# A helical minibinder against cytochrome c

The starting design was a largely helical, 67-residue minibinder with no reliably predicted position on its target, a cytochrome c from Alphaproteobacteria. All structures and outcomes here were computed rather than measured, and real binding may differ.

Target sequence: MGIRVPAMVLAVWLLPLQVSAQATGPSGQAMAQTCYVCHGPAGKSDGPIASLAGLPRDHIVRQMADFKADRRPGTIMNRIAKGYSDEQIAAIADFIATLK

Starting design: MEEEEEKEEKELKYARQLLIMIIILLQIIATNPNSDPKEIRRDIENIILLIEIIRNKDFERYKHKQW

Co-folded model of the target and the binder:
């Protein structure tokens, strides 16, 4: 009983590695940054591509799901949407819906 | 300050946005080698269309397209 000194030393070294190994994919905020490349800074477009800022969460979710399933005809968004899981789409929509 | 040049600056900004779309389409093709050939053909046709819009500065004609 009580021979924990090696475990305590290992725990110090393993804790940072375990946290790094448990790092998950990008947040909705981080994923939304890639959207701004085309849709404009903070989702506000000044060009032929539509703005995202100000859209309701459920509208974004529905549009992305429709693109992903080819129910909504597009050019690039059909291909982009297929690259995201439904959970990722929801996370992106949650974040974008907070933009004023 | 030259405010009358805003139109030309907007056209350059639009061209940059469309160039980024072309790059993304090319990346999608390159990273999805098992895509349906008809999908790849459509991607290439869209890339060509985007290039022609940029070359001709015909941004108004394509405002109705869903991107």
């Amino acid at each position: 009983m009580g021979i924990r000194v090696p475990a305590m030393v290992l725990a110090v070294w393993l804790l940072p590695l375990q946290v790094s190994a448990q790092a998950t994919g990008p947040s909705g905020q981080a994923m939304a940054q890639t959207c701004y490349v085309c849709h404009g800074p903070a989702g506000k477009s000044d060009g032929p591509i539509a703005s995202l800022a100000g859209l309701p969460r459920d509208h974004i979710v529905r549009q992305m799901a429709d693109f992903k399933a080819d129910r909504r005809p597009g050019t690039i968004m059909n291909r982009i949407a297929k690259g995201y899981s439904d959970e990722q789409i929801a996370a992106i929509a949650d974040f974008i819906a907070t933009l004023k | 300050m030259e405010e009358e040049e805003e139109k030309e600056e907007k056209e350059l900004k639009y061209a940059r946005q469309l160039l980024i779309m072309i790059i993304i389409l090319l990346q999608i093709i390159a990273t999805n080698p098992n895509s349906d050939p008809k999908e790849i053909r459509r991607d290439i046709e869209n890339i060509i269309l985007l290039i022609e819009i940029i070359r001709n500065k015909d941004f108004e004609r394509y405002k109705h397209k869903q991107w």

Each mutant was built on the best design up to that point, called the parent, and compared with it. All mutations were in the binder.

## The first two helices and the tail

Ile20Thr, in the first helix, left predicted binding about the same. It replaced a hydrophobic side chain with a smaller, polar one, but neither version could be placed on the target with confidence, so there were no contacts to compare. The starting design remained the parent.

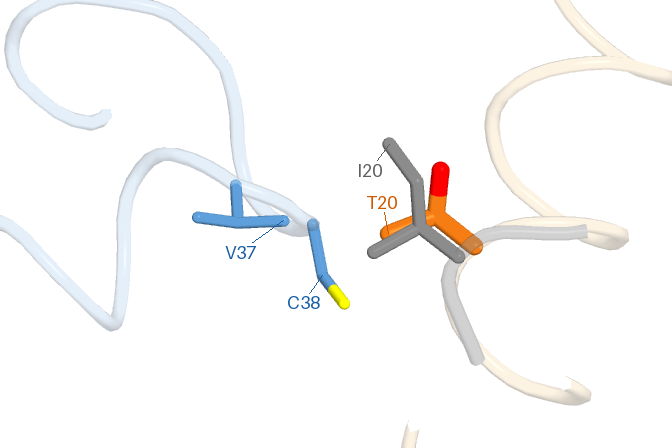
Ile20Thr, with the old side chain in gray, the new one in orange, and target residues Val37 and Cys38 in blue. These views use one predicted model apiece and draw its polar contacts as dashes; the text follows the consensus of the predictions, so the two can differ.

The Gln66Gly mutant, altered in the C-terminal tail, scored about level with the parent. Glycine allows the backbone more freedom, but the binder's placement stayed uncertain, and the mutation was set aside.

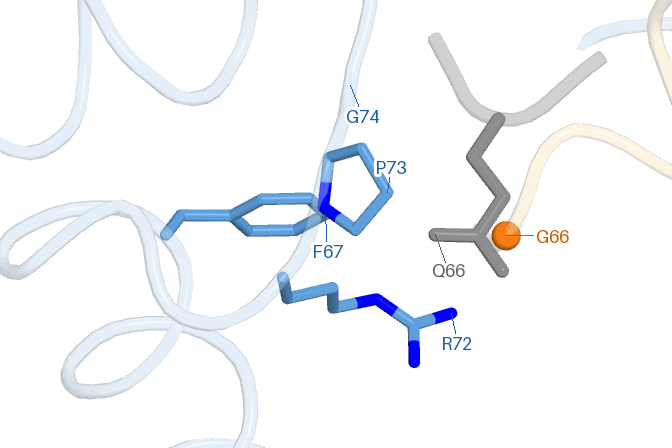
Gln66Gly with target residues Phe67, Arg72, Pro73 and Gly74.

Glu39Asp, in the second helix, had a neutral predicted effect and was not kept. Unlike the parent, this mutant had contacts that could be read: Asp39 lay against target Arg79 and formed a salt bridge with target Lys82. It also sat near the target's negative Asp70, which may have offset the attraction.

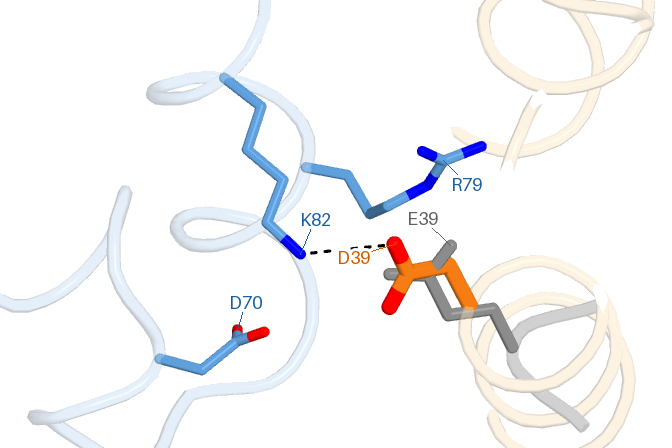
Glu39Asp with target residues Asp70, Arg79 and Lys82.

With Met21Ile, in the first helix, the modelled interaction got stronger. The binder now had a defined position, with Ile21 nestled against target Ile49 and Ile76, which lie on separate loops. Isoleucine is branched and less flexible than methionine, and probably fitted this hydrophobic patch more firmly. The mutant became the parent.

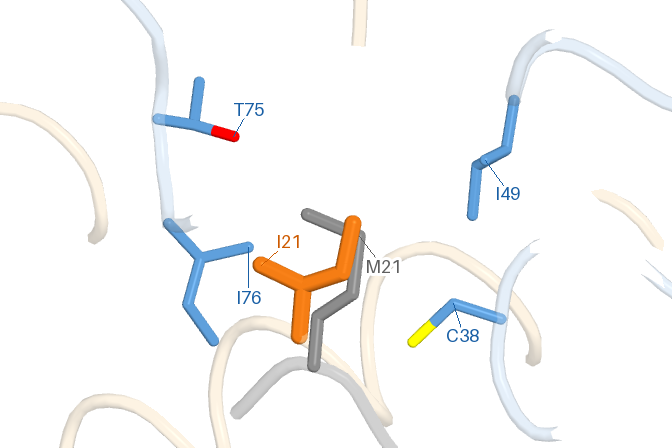
Met21Ile with target residues Cys38, Ile49, Thr75 and Ile76.

## Around the target's Pro48 loop and Arg79 helix

Gln17His in the first helix and Asp43Trp in the second together scored far below the parent. Binder Gln17 had grazed the target loop from Asp46 to Ile49, while binder Asp43 had rested against target Arg79 in a salt bridge. The mutant had no dependable placement and was dropped. A bulky, neutral tryptophan cannot keep that charge pair, although the histidine may also have contributed.

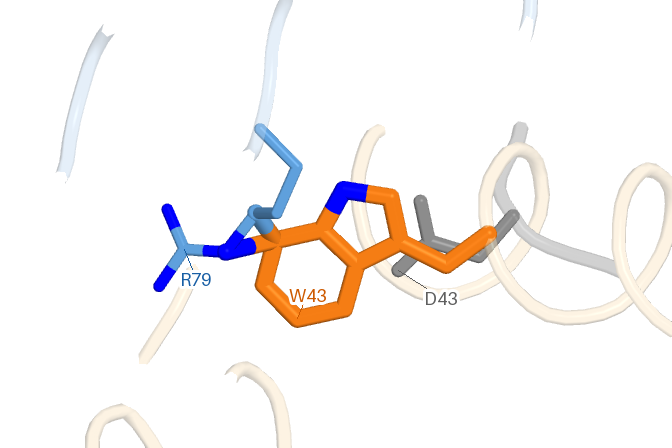
Asp43Trp with target residue Arg79.

For Tyr14Asp with Arg42Met, again one in each of those helices, the predicted effect was negative. In the parent, binder Tyr14 lay against target Gly47 and Pro48, and binder Arg42 paired with target Asp70 while sitting near the like-charged target Lys82. The mutant's position became uncertain, and it was not kept. Losing the ring, the salt bridge or both could account for this.

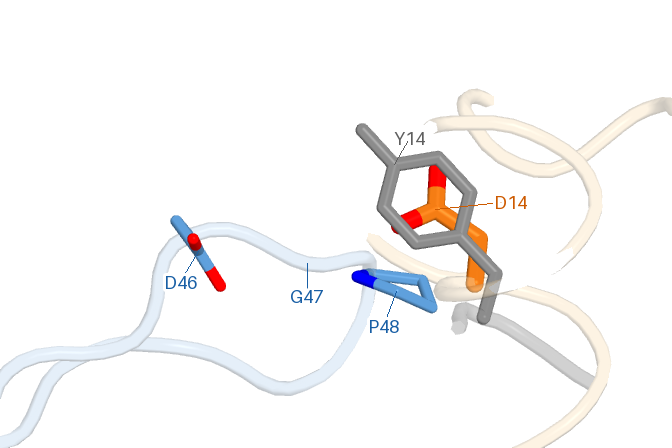
Tyr14Asp with target residues Asp46, Gly47 and Pro48.

The mutant combining Gln17Leu with the second-helix mutation Leu50Gln was expected to be a much weaker binder. The original residues had made only light contact, Gln17 with the target's Pro48 loop and Leu50 with target Thr75. Such contacts hardly explain so large a drop, and the mutant offered no trustworthy arrangement to inspect. The parent stayed.

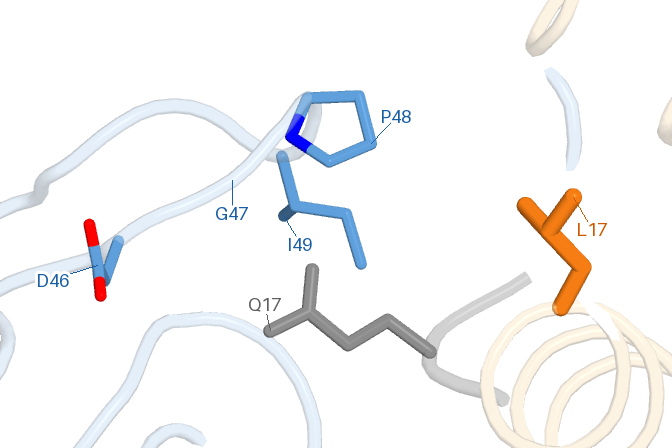
Gln17Leu, laid onto the parent's pose, with target residues Asp46, Gly47, Pro48 and Ile49.

Pairing Gln17Ser with His64Lys, in the third helix, weakened the modelled interaction. Binder His64 had had no lasting contact with the target, and serine may have been too short to reach the loop that Gln17 brushed. This mutant also lacked a settled position and was discarded. Every replacement of Gln17 had come with another mutation, so its importance was suggested but not isolated.

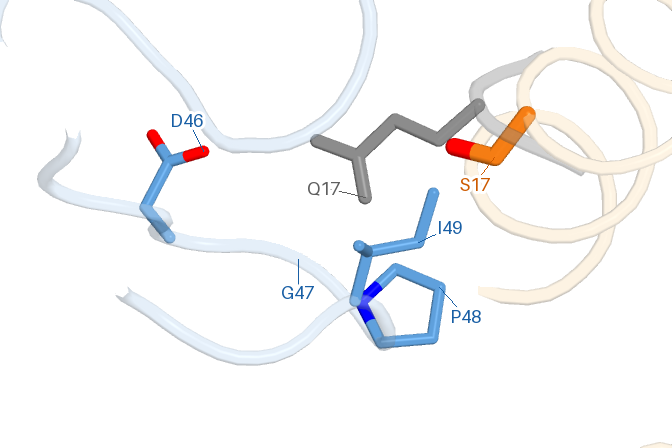
Gln17Ser with target residues Asp46, Gly47, Pro48 and Ile49.

## Along the first helix and at the tail

Glu9Ala, early in the first helix, had a positive predicted effect and was carried forward. Neither side chain made steady contact with the target, so the contacts do not explain the gain. Alanine favors helices, and removing a charge from this glutamate-rich stretch may have steadied the binder itself.

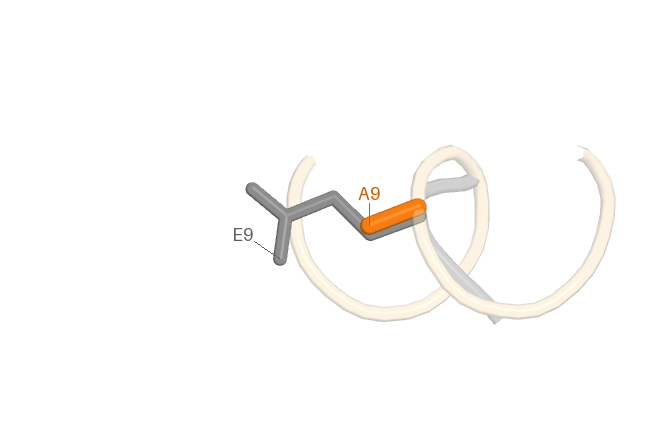
Glu9Ala, with no target residue near enough to be drawn.

Gln66Gly, made again on this parent, scored above it and was kept. Gln66 had skimmed target Arg72, whereas Gly66 lightly touched target Ala50. The neighboring binder Trp67 gained backbone-to-backbone hydrogen bonds with target Thr75 and Ile76, and binder Glu39 settled against target Arg79. Glycine probably let the tail lie along the target loop. That freedom may have been useful only once the rest of the binder was seated, which would fit its neutral result in the starting design.

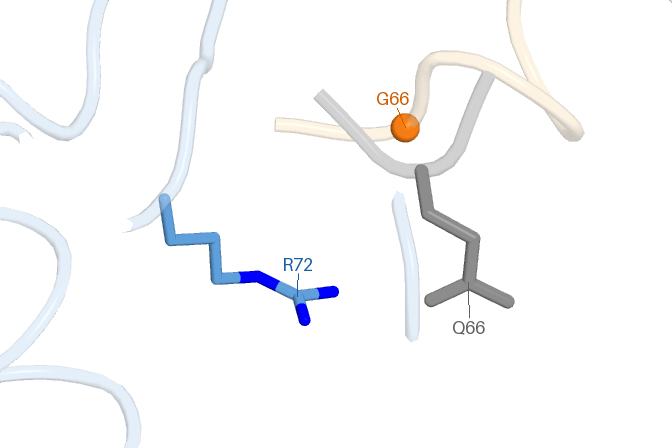
Gln66Gly with target residue Arg72.

The modelled interaction got much weaker with Tyr14Asn. The tyrosine had covered target Gly47 and Pro48, but asparagine reached only Pro48. Elsewhere, binder Trp67 lost its packing with target His39 and Leu52, as did binder Glu39 with target Arg79. A broad aromatic ring seems to suit this glycine-proline surface better than a short polar group, in keeping with the earlier mutant containing Tyr14Asp. Tyr14 was retained.

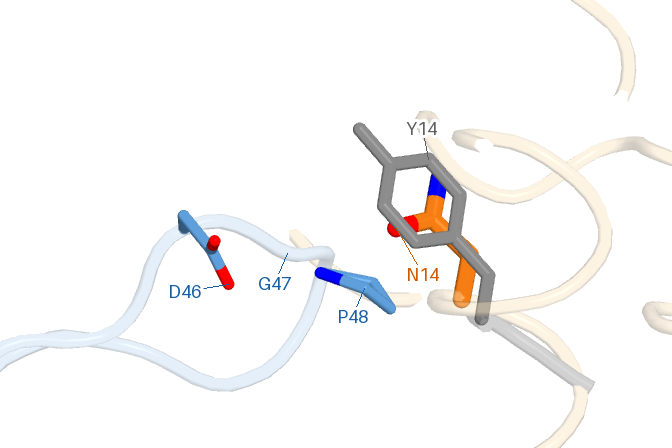
Tyr14Asn with target residues Asp46, Gly47 and Pro48.

Lys10Arg made no appreciable difference to predicted binding. It preserved the positive charge at a first-helix position where neither residue held on to the target. Binder Phe59 gained contact with target Pro48, but the mutant did not replace the parent.

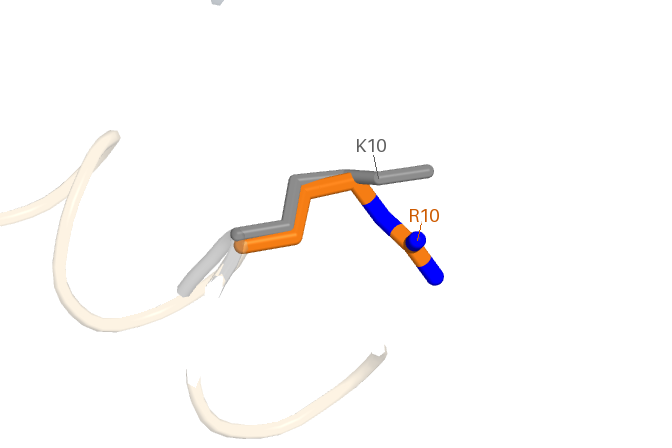
Lys10Arg, with no target residue close enough to show.

Ile28Trp, toward the far end of the first helix, was expected to give a weaker binder. Ile28 had touched target Ile76 and Arg79, and tryptophan kept only Arg79. Binder Trp67 lost backbone hydrogen bonds with target Ile76 and Met77, and binder Glu39 no longer leaned on Arg79, although binder Phe59 met target Pro48. The large ring may have nudged the binder out of its fit, and the mutation was dropped.

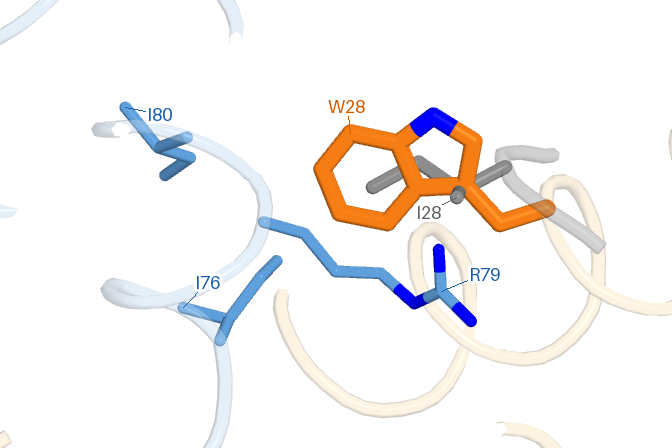
Ile28Trp with target residues Ile76, Arg79 and Ile80.

## The second helix and its surroundings

Leu50Ile and Ile51Leu, adjacent in the second helix, together strengthened the modelled interaction. In this parent Leu50 had no persistent target contact, whereas Ile50 rested against target Thr75. Position 51 stayed off the interface in both. Branching closer to the backbone may have suited the threonine's surface, but neither mutation was tested alone. Both were carried forward.

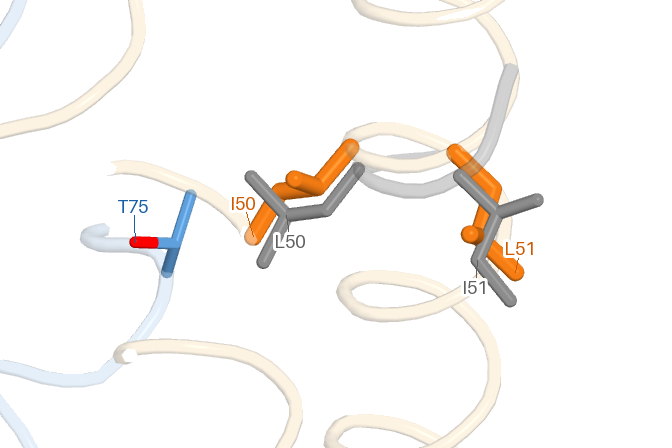
Leu50Ile and Ile51Leu with target residue Thr75.

The predicted effect of Leu25Glu, in the first helix, combined with Arg42Phe was strongly negative. Binder residue 25 still touched target Ile76, but now put a charge against a hydrophobic side chain. Phe42 lay on target Asn78, and the arginine's salt bridge to target Asp70 was gone. Binder Glu39 lost its packing with target Arg79 and its salt bridges with Arg79 and Lys82, while binder Trp67 picked up target Ile60, Gln63 and Met64. Either mutation could have driven this rearrangement, and neither was kept.

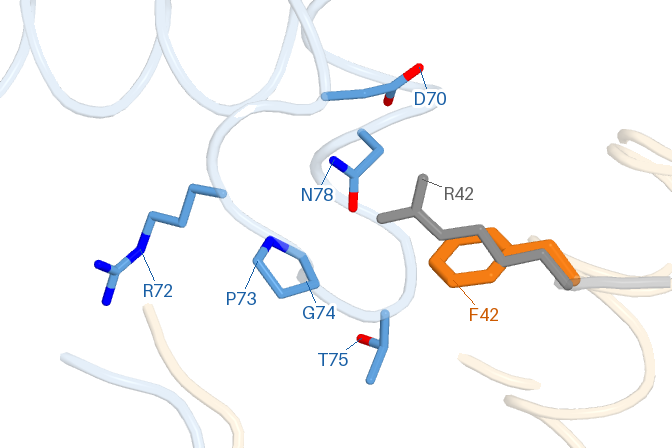
Arg42Phe with target residues including Asp70, Arg72, Thr75 and Asn78.

A mutant with Asp36Thr and Lys57Asn, in the loops at either end of the second helix, scored above the parent and replaced it. Neither position engaged the target steadily before or after, but binder Phe59 came to rest on target Pro48. That contact had also appeared with Lys10Arg and Ile28Trp without a gain, so it is not a sufficient explanation. An indirect effect on loop shape is possible.

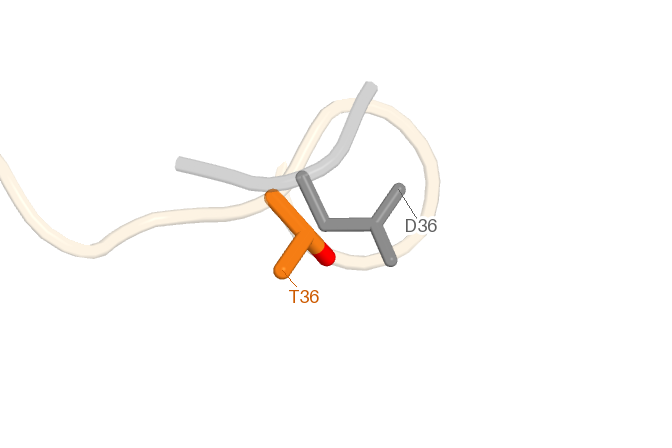
Asp36Thr, with no target residue within drawing distance.

Glu52Asp, in the second helix, left the modelled interaction essentially unchanged. It shortened an acidic side chain that had no regular target contact in either form, and it was not adopted.

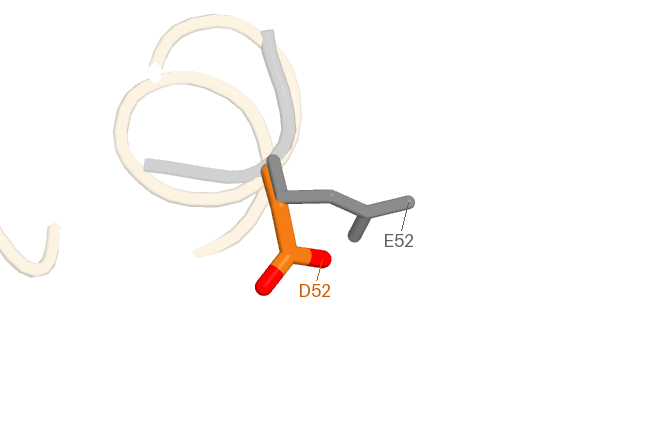
Glu52Asp, with no target residue near enough to appear.

## The whole interface

The best design carried Glu9Ala, Met21Ile, Asp36Thr, Leu50Ile, Ile51Leu, Lys57Asn and Gln66Gly. It was expected to be a far stronger binder than the starting design, and its interface was predicted with confidence.

Final design: MEEEEEKEAKELKYARQLLIIIIILLQIIATNPNSTPKEIRRDIENIILILEIIRNNDFERYKHKGW

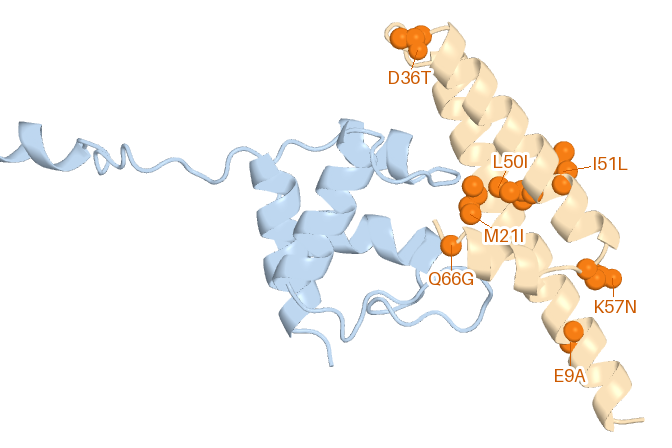
The final complex, with the target in pale blue, the binder in pale orange, and side chains that differ from the start as orange spheres.

## What this target wants from a binder

The predictions favored a hydrophobic first-helix face over target Pro48, Ile49 and Ile76, supplied by binder Leu18, Ile21, Ile24 and Leu25. Single mutations supported a branched isoleucine at position 21, an aromatic ring at 14, and isoleucine over tryptophan at 28. At the edge of this face, binder Lys13 formed a salt bridge and Gln17 a hydrogen bond with target Asp46.

Around the target's Arg79 helix, the favored design offered complementary charges. Binder Glu39 and Asp43 paired with Arg79, Glu39 also with target Lys82, and binder Arg42 with target Asp70. Binder Asn46, Ile50 and Tyr62 gathered around target Thr75. A flexible Gly66 appeared to help binder Trp67 hydrogen-bond to that loop's backbone while lying among target His39, Ala50, Leu52, Phe67 and Met77. Many of these binder positions were never varied, so their roles rested on the modelled contacts alone.

The predictions disfavored a short polar residue at binder position 14 and a bulky ring at 28. On the less certain evidence of paired mutations, they also argued against putting a charge at 25 or a polar residue at 50, replacing Gln17, and exchanging the charges at 42 and 43 for hydrophobic side chains.